# Fitting a nanobody to spermine synthase

A glutamine on a loop of spermine synthase from Paenibacillaceae stood out at this site, because the starting nanobody surrounded it with its framework and all three binding loops, CDR1, CDR2 and CDR3. Nothing was measured in a laboratory: every structure and every effect on binding was a model's prediction.

Target sequence: MAKEISKYSEIAVYEAAQLYGETGRFRFLQFGEDAVQGAVDLRRPERIVLEYPRAIMALMEHGSPAFRDVFIIGHGIGTLAAHYPEKRFVTAELDDKVVELSRAFFGYAGDNVIVGDGRKVLEQQVSGSLDYIVLDAFTKEGTPPHLTTLEFFAAVREKLRPRGAVILNLMGRPAGDKRIGPVYTTLREVFPYARAFYLPDRDAAEASGLRNILLVGSGCGIETPGSRNMAGFVELEIEPGYILRDRRPRGQAEDTGI

Starting nanobody: QVQLQESGGGLVQAGGSLRLSCAASGSTFSLYDMGWYRQAPGKLRELVAAISSRGSIQYADSVKGRFTISRDNAKNTVYLQMNSLKAEDTAVYYCNANRLRGKFLGEYWGQGTQVTVSS

The predicted pose of the binder on its target:
């Protein structure tokens, strides 16, 4: 379909006739060689193909059936925002090529995507105005470090309504992951309630491999539907880690040469 | 990591038959959605037939009724039985295996096998 090199990654649009135990016509937005940022079923465009968007939708609808205001970091093909045309979604996307491809190949029609750094765009939102903040940002090195720090989560909490929640889509291993524990522990420093979920793999050879890990943080108790209603995601127990903080402005924070 | 090896191609007279095989190694084959694609010179690669991990089957309109896709999970092999071959079926035939695990697409292709249909 298409292949582009942006300032941030190699991006491709690809199709397949067979996927998810089905036959049909599936289109993907792909980063690098194997990282999918979104997928559509071209024969059933209203269908939400990937499991993690379906799990996020279930979390939002169950937690606040009347939610209206959502901020997303990471656009992909615009799956969540496009599913709720009657609600107020604003998305920050760092890579303008992602936005262009979402329109050209995936039919994204909204005008609610701001090209920019997700944290900077979030900081410009009205305090206390959001029901949900969804972090769905991915680079070849994983979630950008400045989007998982104590200072970032404090900014997230400032922008959320008192009963609002943050939902993070992370890539990690369900056991022993060096990044998931610290992110969870840092989230818990800001939000008194946090829960984690992952999608088990049916292939035993992949049981410990990378997959989507959803973290949810809130000032209120987090109510969830059962795993049948979360696209197969089940609760995950996280080993605590250390607190993540913003890096100092320069690598020489102890710099004597000012 | 999945490796795919096609076999069974060759030269055949119009109206004849061939059976292509694709042997898979390196992963749990039964979880993969499998397909046969073909590419003629100067043309784009096109779907011929697909068979999902759950047994759902799809054919291109141009081969319906003449070609049959099947799989044998015990032998890690997918087959394409090609009957009533026509000159327009001449192409390189590729085996494809797909599995999407969250954000990770496992997509694998064989090297291809040539099928030539003479009139």
């Amino acid at each position: 379909m298409a292949k582009e090199i942006s300032k941030y990654s190699e991006i491709a649009v690809y199709e397949a006739a067979q996927l998810y135990g089905e036959t049909g016509r599936f289109r993907f937005l792909q980063f690098g060689e194997d990282a999918v940022q979104g997928a559509v079923d071209l024969r059933r465009p209203e269908r939400i193909v990937l499991e993690y968007p379906r799990a996020i939708m279930a979390l939002m609808e169950h937690g606040s059936p009347a939610f209206r205001d959502v901020f997303i970091i990471g656009h992909g093909i615009g799956t969540l925002a496009a599913h709720y045309p009657e609600k107020r979604f604003v998305t920050a996307e760092l890579d303008d090529k992602v936005v262009e491809l979402s329109r050209a190949f995936f039919g994204y029609a909204g005008d609610n995507v701001i090209v920019g750094d997700g944290r900077k765009v979030l900081e410009q939102q009205v305090s206390g105005s959001l029901d949900y903040i969804v972090l769905d940002a991915f680079t070849k090195e994983g979630t950008p470090p400045h989007l998982t720090t104590l200072e970032f989560f404090a900014a997230v909490r400032e922008k959320l309504r008192p009963r609002g929640a943050v939902i993070l889509n992370l890539m990690g291993r369900p056991a022993g992951d060096k990044r998931i524990g610290p992110v969870y522990t840092t989230l818990r420093e800001v939000f008194p309630y946090a829960r984690a979920f992952y999608l088990p793999d049916r292939d035993a050879a992949e049981a410990s491999g990378l997959r989507n890990i959803l973290l949810v943080g809130s000032g209120c108790g987090i109510e969830t539907p059962g795993s049948r209603n979360m696209a197969g995601f089940v609760e995950l127990e996280i080993e605590p880690g250390y607190i993540l903080r913003d890096r100092r402005p320069r690598g020489q924070a102890e710099d004597t040469g000012i | 990591q999945v490796q795919l090896q096609e076999s069974g191609g060759g030269l055949v007279q119009a109206g004849g038959s061939l059976r292509l095989s694709c042997a898979a190694s390196g992963s749990t084959f039964s979880l993969y959605d499998m397909g046969w694609y073909r590419q003629a010179p100067g043309k784009l690669r096109e779907l011929v037939a697909a068979i999902s991990s759950r047994g759902s089957i799809q054919y291109a309109d141009s081969v319906k009724g003449r070609f049959t896709i099947s799989r044998d999970n015990a032998k890690n092999t997918v087959y394409l039985q090609m009957n009533s071959l026509k000159a327009e079926d001449t192409a390189v035939y590729y085996c494809n295996a797909n599995r999407l695990r969250g954000k990770f697409l496992g997509e694998y292709w064989g090297q291809g096998t040539q099928v030539t249909v003479s009139s």

Residues are numbered sequentially along each chain, without an antibody numbering scheme, and substitutions always refer to the binder. The glutamine was the target's Gln18, in a loop running from Ala17 to Gly24. The binder's CDR3 reached across neighbouring strands, while CDR1 and CDR3 both met an acidic target loop around Asp203.

## The glutamine loop and the adjoining strands

The first round changed Ser52 to Asp in CDR2. The serine had hydrogen-bonded to the backbone of the target's Gly21 and rested against Gly21 and Glu22. Set against the starting design, the variant was predicted to bind far more weakly, and it was dropped. No reliable bound arrangement emerged, leaving no new contacts to inspect. Plausibly, aspartate was repelled by Glu22 and could not replace the hydroxyl as a hydrogen-bond donor.

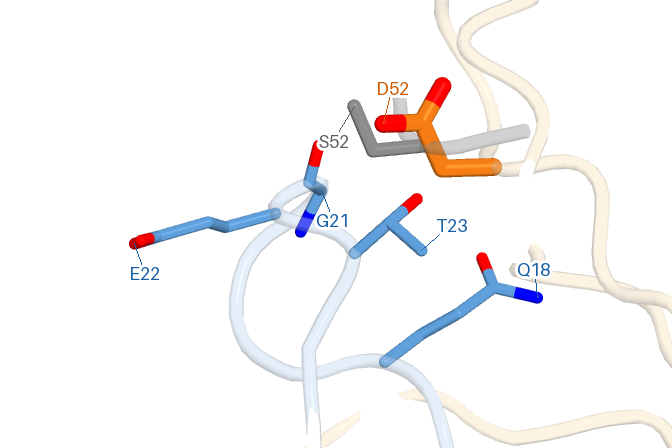
Ser52 to Asp, with the old side chain in gray, the new one in orange and the target's Gln18, Gly21, Glu22 and Thr23 in blue. Only one of the repeated predictions is pictured each time, with dashes for its possible hydrogen bonds; the discussion ignores those that don't recur across predictions.

Next came Lys103 to Thr in CDR3. The lysine had paired backbones with the target's Val36, hydrogen-bonded to Gln37, leaned on Tyr52 and Met171, and formed a salt bridge with Asp136. With threonine, the binder was predicted to hold the target more firmly, and this became the best design so far. The backbone pairing and packing survived, while both side chain and backbone now bonded to the target's Asn212. A short polar residue apparently suited this spot well enough to outweigh the lost salt bridge.

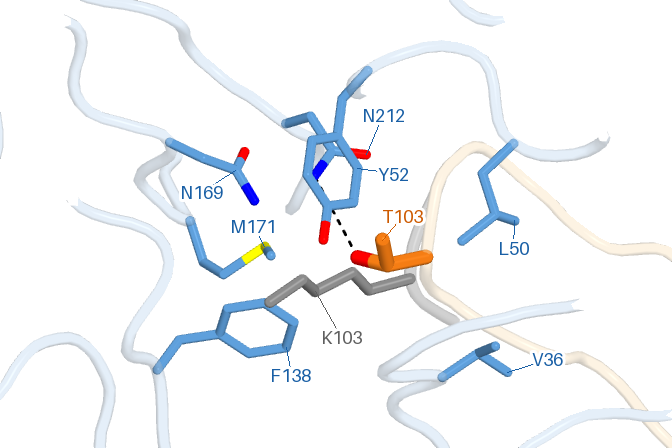
Lys103 to Thr among the target's Val36, Tyr52, Met171 and Asn212.

The following round changed Gly102 to Asn, where the glycine had only grazed the target's Leu50, Glu51, Leu199 and Asn212. The thing to know is that it weakened the predicted interaction, so glycine stayed. Asparagine pressed against Leu199 and Asn212, and the binder's Thr103 lost its side-chain bond to Asn212. The added bulk may have disturbed the loop's fit.

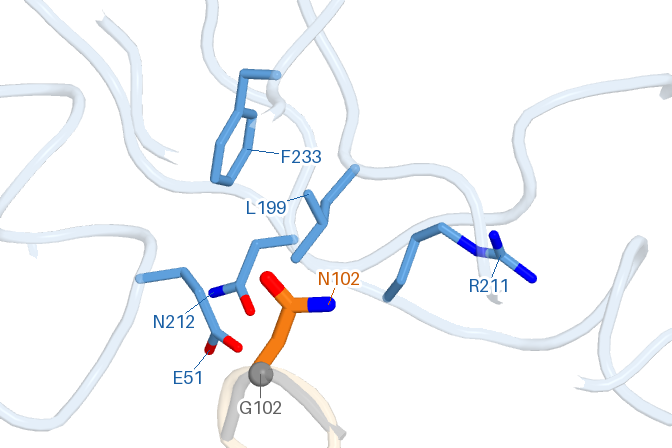
Gly102 to Asn near the target's Glu51, Leu199, Arg211 and Asn212.

One round combined Asn98 to Leu, Leu100 to Ile and Gly106 to Lys. Asn98 had bonded to the backbone of the target's Gln18, Leu100 had lain against Leu19, Tyr20, Val36 and Leu50, and Gly106 had had no lasting partner. Compared with the best design so far, the variant showed superior computed binding, and all three substitutions were carried forward.

Leu98 settled on the target's Leu19, Ile100 exchanged Leu50 for Phe28, and Lys106 formed a salt bridge with Glu206, although the binder's Arg101 lost its bridge to Asp201. Hydrophobic packing and charge pairing could both have helped, but no single substitution could be credited.

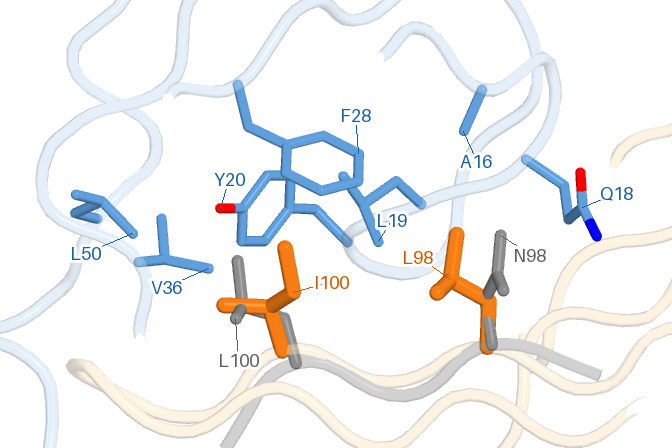
Leu100 to Ile and Asn98 to Leu beside the target's Gln18, Leu19, Tyr20, Phe28 and Val36.

## The CDR3 tip and its surroundings

Phe104 to Lys replaced a ring that had rested on the target's Met171, Leu210, Arg211 and Asn212. With lysine, the modelled binder held the target about as firmly, and phenylalanine was retained. Lysine still touched Met171, bridged to Glu206 and bonded to the Leu210 backbone, but it also approached the positive Arg211. Those gains and costs may have cancelled.

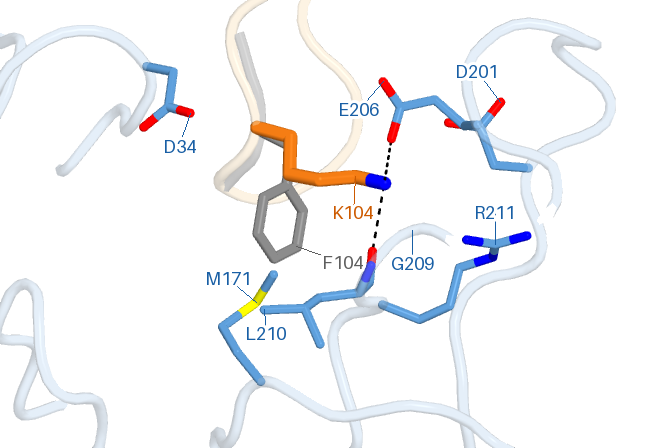
Phe104 to Lys near the target's Met171, Glu206, Leu210 and Arg211.

Gly102 to Asn was then tried in the updated CDR3, where the glycine backbone now bonded to the target's Glu51. The substitution again weakened the predicted interaction and was set aside. Asparagine bonded to the Leu199 backbone and touched Leu199 and Arg211, but the Glu51 bond disappeared. The loop seemed to need glycine's small size or its backbone freedom.

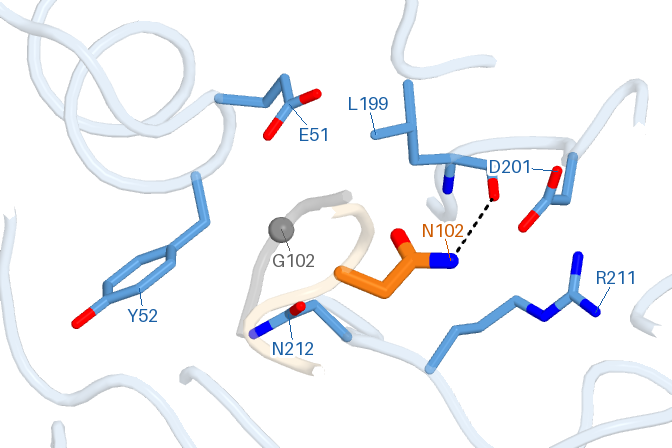
Gly102 to Asn beside the target's Glu51, Leu199 and Arg211.

## CDR2 and the flanks of the site

Gln58 to Leu altered a CDR2 residue that had touched the target's Thr23 and hydrogen-bonded to Arg43 and the backbones of Ala17 and Gly24. Set against the best design so far, the variant was essentially indistinguishable in predicted binding and was not adopted. Leucine gave up those bonds and lay against Thr23 and Gly24. Perhaps the bonds had offered little advantage over bonds to water, so packing could replace them.

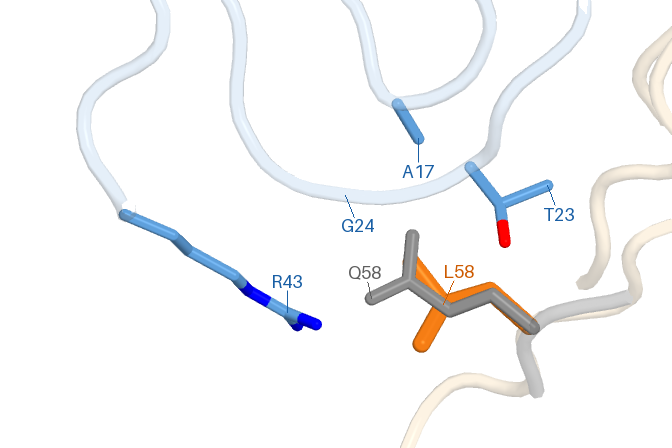
Gln58 to Leu with the target's Ala17, Thr23, Gly24 and Arg43.

Arg54 to Lys came next. The arginine had bonded to the backbones of the target's Tyr20 and Gly21 and bridged to Glu22, while sitting near the like-charged Arg47. With lysine, the binder was expected to hold on about as firmly, and arginine remained. Only packing against Gly21 persisted, suggesting that the polar contacts had added little or had been offset by repulsion.

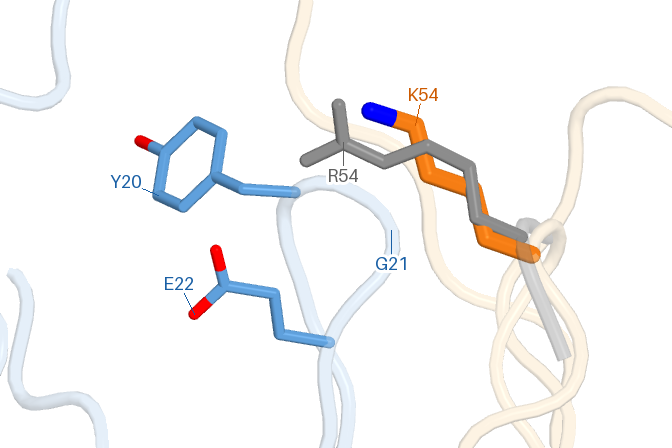
Arg54 to Lys beside the target's Tyr20, Gly21 and Glu22.

Another round joined Leu31 to Gly, Gln58 to Leu and Gly102 to Asn. Leu31 in CDR1 had leaned on the target's Asp203, Gln58 had bonded to Ala17, Gly24 and Arg43, and Gly102 to Glu51. Together they greatly weakened the computed interaction, and none was kept.

Gly31 made no stable contact, Leu58 lay on the target's Thr23 and Gly24, and Asn102 met Leu199 and Arg211. The binder's Thr28 also lost bonds to the acidic loop. Asn102 had already been unfavorable alone, and removing the Leu31 side chain may have added to the cost, though that was never isolated.

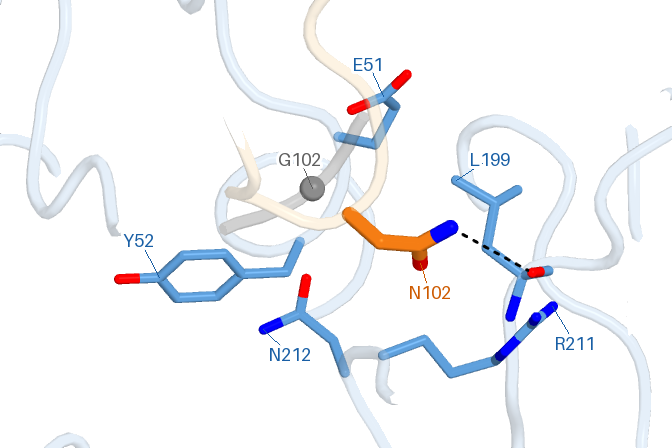
Gly102 to Asn, one of this round's substitutions, near the target's Glu51, Tyr52, Leu199 and Arg211.

Ile57 to Pro changed a CDR2 residue that had merely brushed the target's Thr23. Against the best design so far, its predicted binding was inferior, so isoleucine stayed. Proline only skimmed Gln18 and Thr23, but bonds shifted around it, and the binder's Tyr37 lost its hold on Gln18. Proline's constrained backbone may have reshaped CDR2 and unsettled its neighbours.

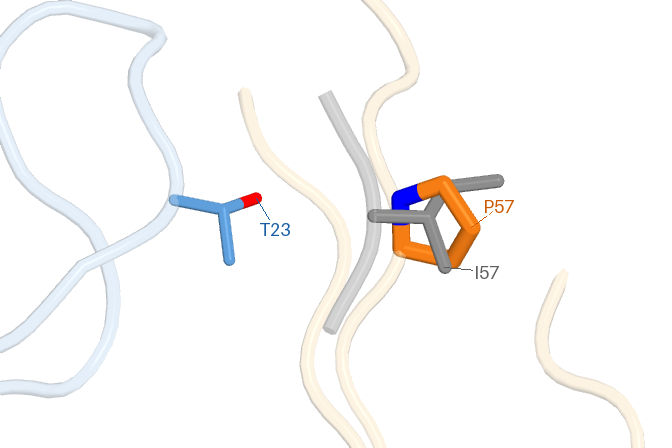
Ile57 to Pro next to the target's Thr23.

## CDR3 along the target's strands

Glu107 to Asn removed a charge from a residue with no consistent target contact. With asparagine, the binder held the target more firmly in the model, making this the best design so far. Asn107 only lightly touched the target's Tyr14, Phe28 and Gln30, which hardly explained the gain. Elsewhere, the binder's Leu98 reached Phe28 and its Tyr37 bonded to the Ala17 backbone. Shedding a negative charge near an acid-rich site may have helped indirectly.

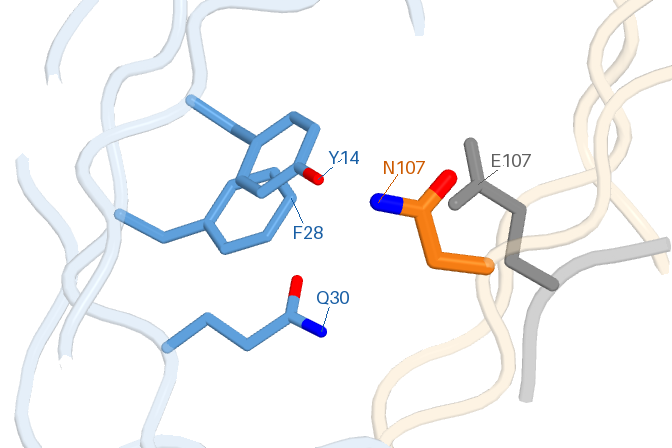
Glu107 to Asn near the target's Tyr14, Phe28 and Gln30.

Leu98 to Phe enlarged a side chain that had nestled against the target's Leu19 and Phe28. The substitution sharply weakened the predicted interaction, and leucine was kept. The ring touched Ala16 and Phe28 but left Leu19, as did the binder's Asp33, while Tyr37 lost its bond to Ala17. The rigid ring probably fitted this space poorly and displaced the adjoining contacts.

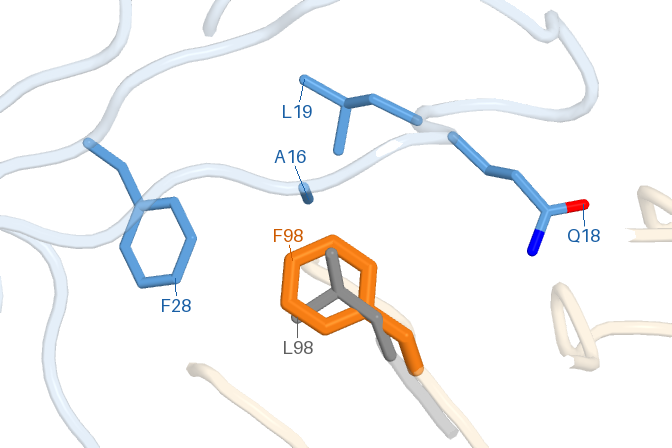
Leu98 to Phe among the target's Ala16, Gln18, Leu19 and Phe28.

The next round combined Leu98 to Ile, Gly102 to Pro and Leu105 to Trp. Leu98 had touched the target's Leu19 and Phe28, and Gly102 had bonded to Glu51. Leu105 had covered Phe28, Gln30, Asp34, Ala35 and Val36, pairing backbones with Asp34. Beside the best design so far, the variant's computed binding was far inferior, and it was discarded.

Ile98 made only glancing contact. Pro102 pressed on the target's Glu51, Tyr52 and Leu199 without the Glu51 bond, while Trp105 kept the backbone pairing and reached Tyr14. Looser packing at 98 or stiffness at 102 could have contributed, but the effects could not be separated.

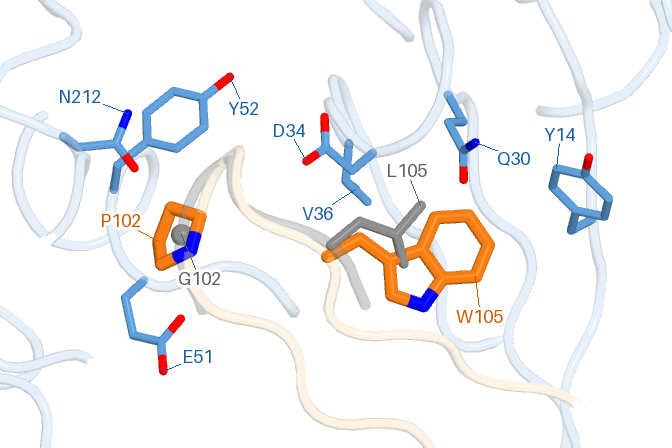
Leu105 to Trp and Gly102 to Pro with the target's Tyr14, Gln30, Asp34, Val36, Glu51 and Tyr52.

Phe104 to Leu revisited the ring lying on the target's Met171, Leu210, Arg211 and Asn212. With leucine, the binder was predicted to hold about as firmly, so nothing changed. Leucine retained only the Met171 contact. Lysine had preserved that contact too, suggesting that the ring's wider reach was dispensable.

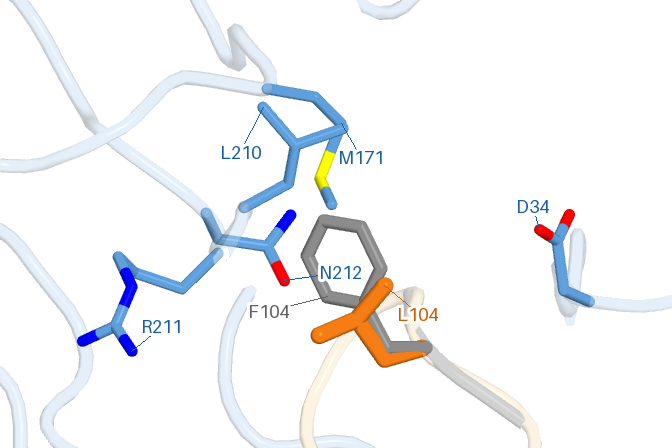
Phe104 to Leu near the target's Met171, Leu210, Arg211 and Asn212.

## CDR1 between the target's loops

Asp33 to Val replaced a residue that had packed against the target's Gln18 and Leu19 and bonded to the backbones of Tyr20 and Gly21. This greatly weakened the modelled interaction, and aspartate stayed. Valine touched only Gln18, and the binder's Tyr37 lost its bonds to Ala17 and Gln18. A carboxylate can accept hydrogen bonds from backbone amides, whereas valine probably left them without a partner.

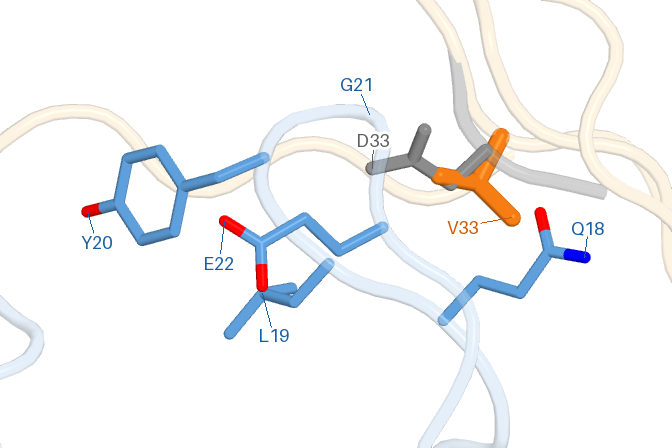
Asp33 to Val against the target's loop from Gln18 to Glu22.

Thr28 to Glu changed a residue that had hydrogen-bonded to the target's Asp203. Set against the best design so far, the variant's predicted binding was much the same, and threonine was retained. Glu28 bonded to Asp203 through its backbone, which may explain why the side chain mattered little, even with an added negative charge.

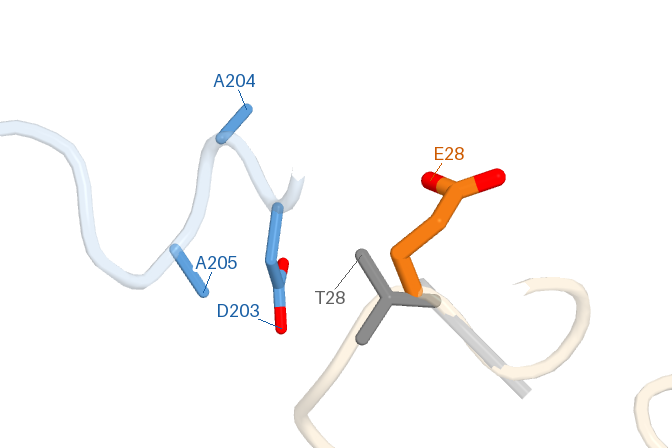
Thr28 to Glu beside the target's Asp203, Ala204 and Ala205.

Asp33 to Ser put a small polar residue where aspartate had touched the target's Gln18 and Leu19 and bonded to Tyr20 and Gly21. With serine, the binder was predicted to hold less firmly, and the substitution was dropped. Like valine, serine touched only Gln18, and the binder's Arg54 lost its links to Tyr20 and Glu22. Polarity alone seemed insufficient without aspartate's reach and charge.

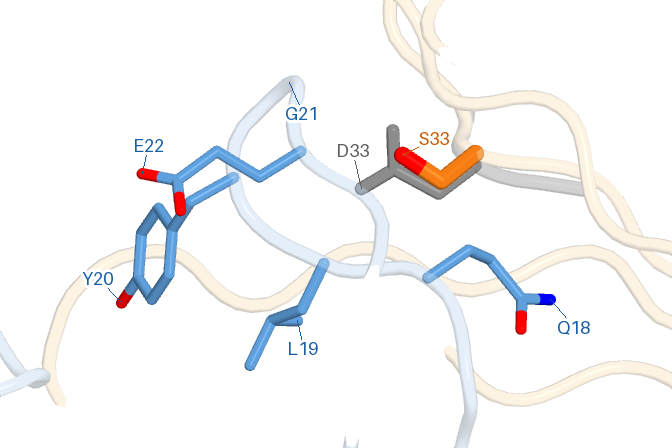
Asp33 to Ser beside the target's Gln18, Leu19, Tyr20 and Gly21.

## What this target wants from a binder

The best design overall carried Asn98 to Leu, Leu100 to Ile, Lys103 to Thr, Gly106 to Lys and Glu107 to Asn. It was predicted to bind far better than the start, with a confidently modelled interface.

Final nanobody: QVQLQESGGGLVQAGGSLRLSCAASGSTFSLYDMGWYRQAPGKLRELVAAISSRGSIQYADSVKGRFTISRDNAKNTVYLQMNSLKAEDTAVYYCNALRIRGTFLKNYWGQGTQVTVSS

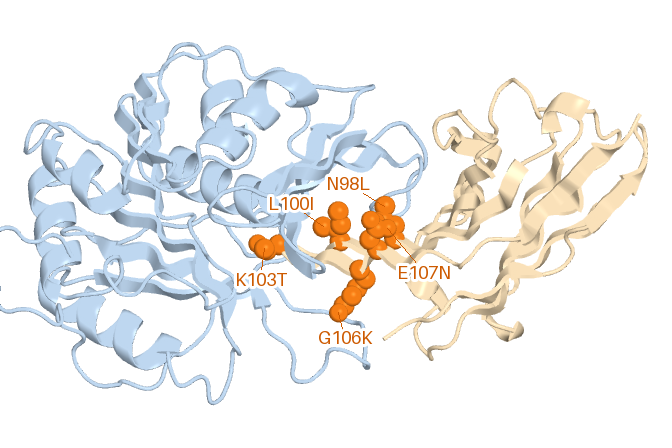
The whole final complex, with the target in pale blue, the binder in pale orange and the side chains that differ from the start as orange spheres.

At the target's glutamine loop, the predictions favored the binder's Asp33 and Ser52 as partners for the backbone. Tyr37 and Asn96 bonded to the target's Gln18 but were never varied. In CDR3, the predictions favored leucine over phenylalanine at 98, glycine at 102, threonine over lysine at 103 and neutral asparagine over glutamate at 107. Ile100 on the hydrophobic patch and Lys106 opposite the target's Glu206 had support only as part of a combination, while Leu105 lay along the target's strands.

Binder positions 28, 54, 58 and 104 tolerated the alternatives tried, even when polar bonds or packing were lost. The predictions argued against an acid at 52, proline at 57, an aromatic ring at 98, added bulk at 102 and any loss of the carboxylate that Asp33 offered to the target's backbone.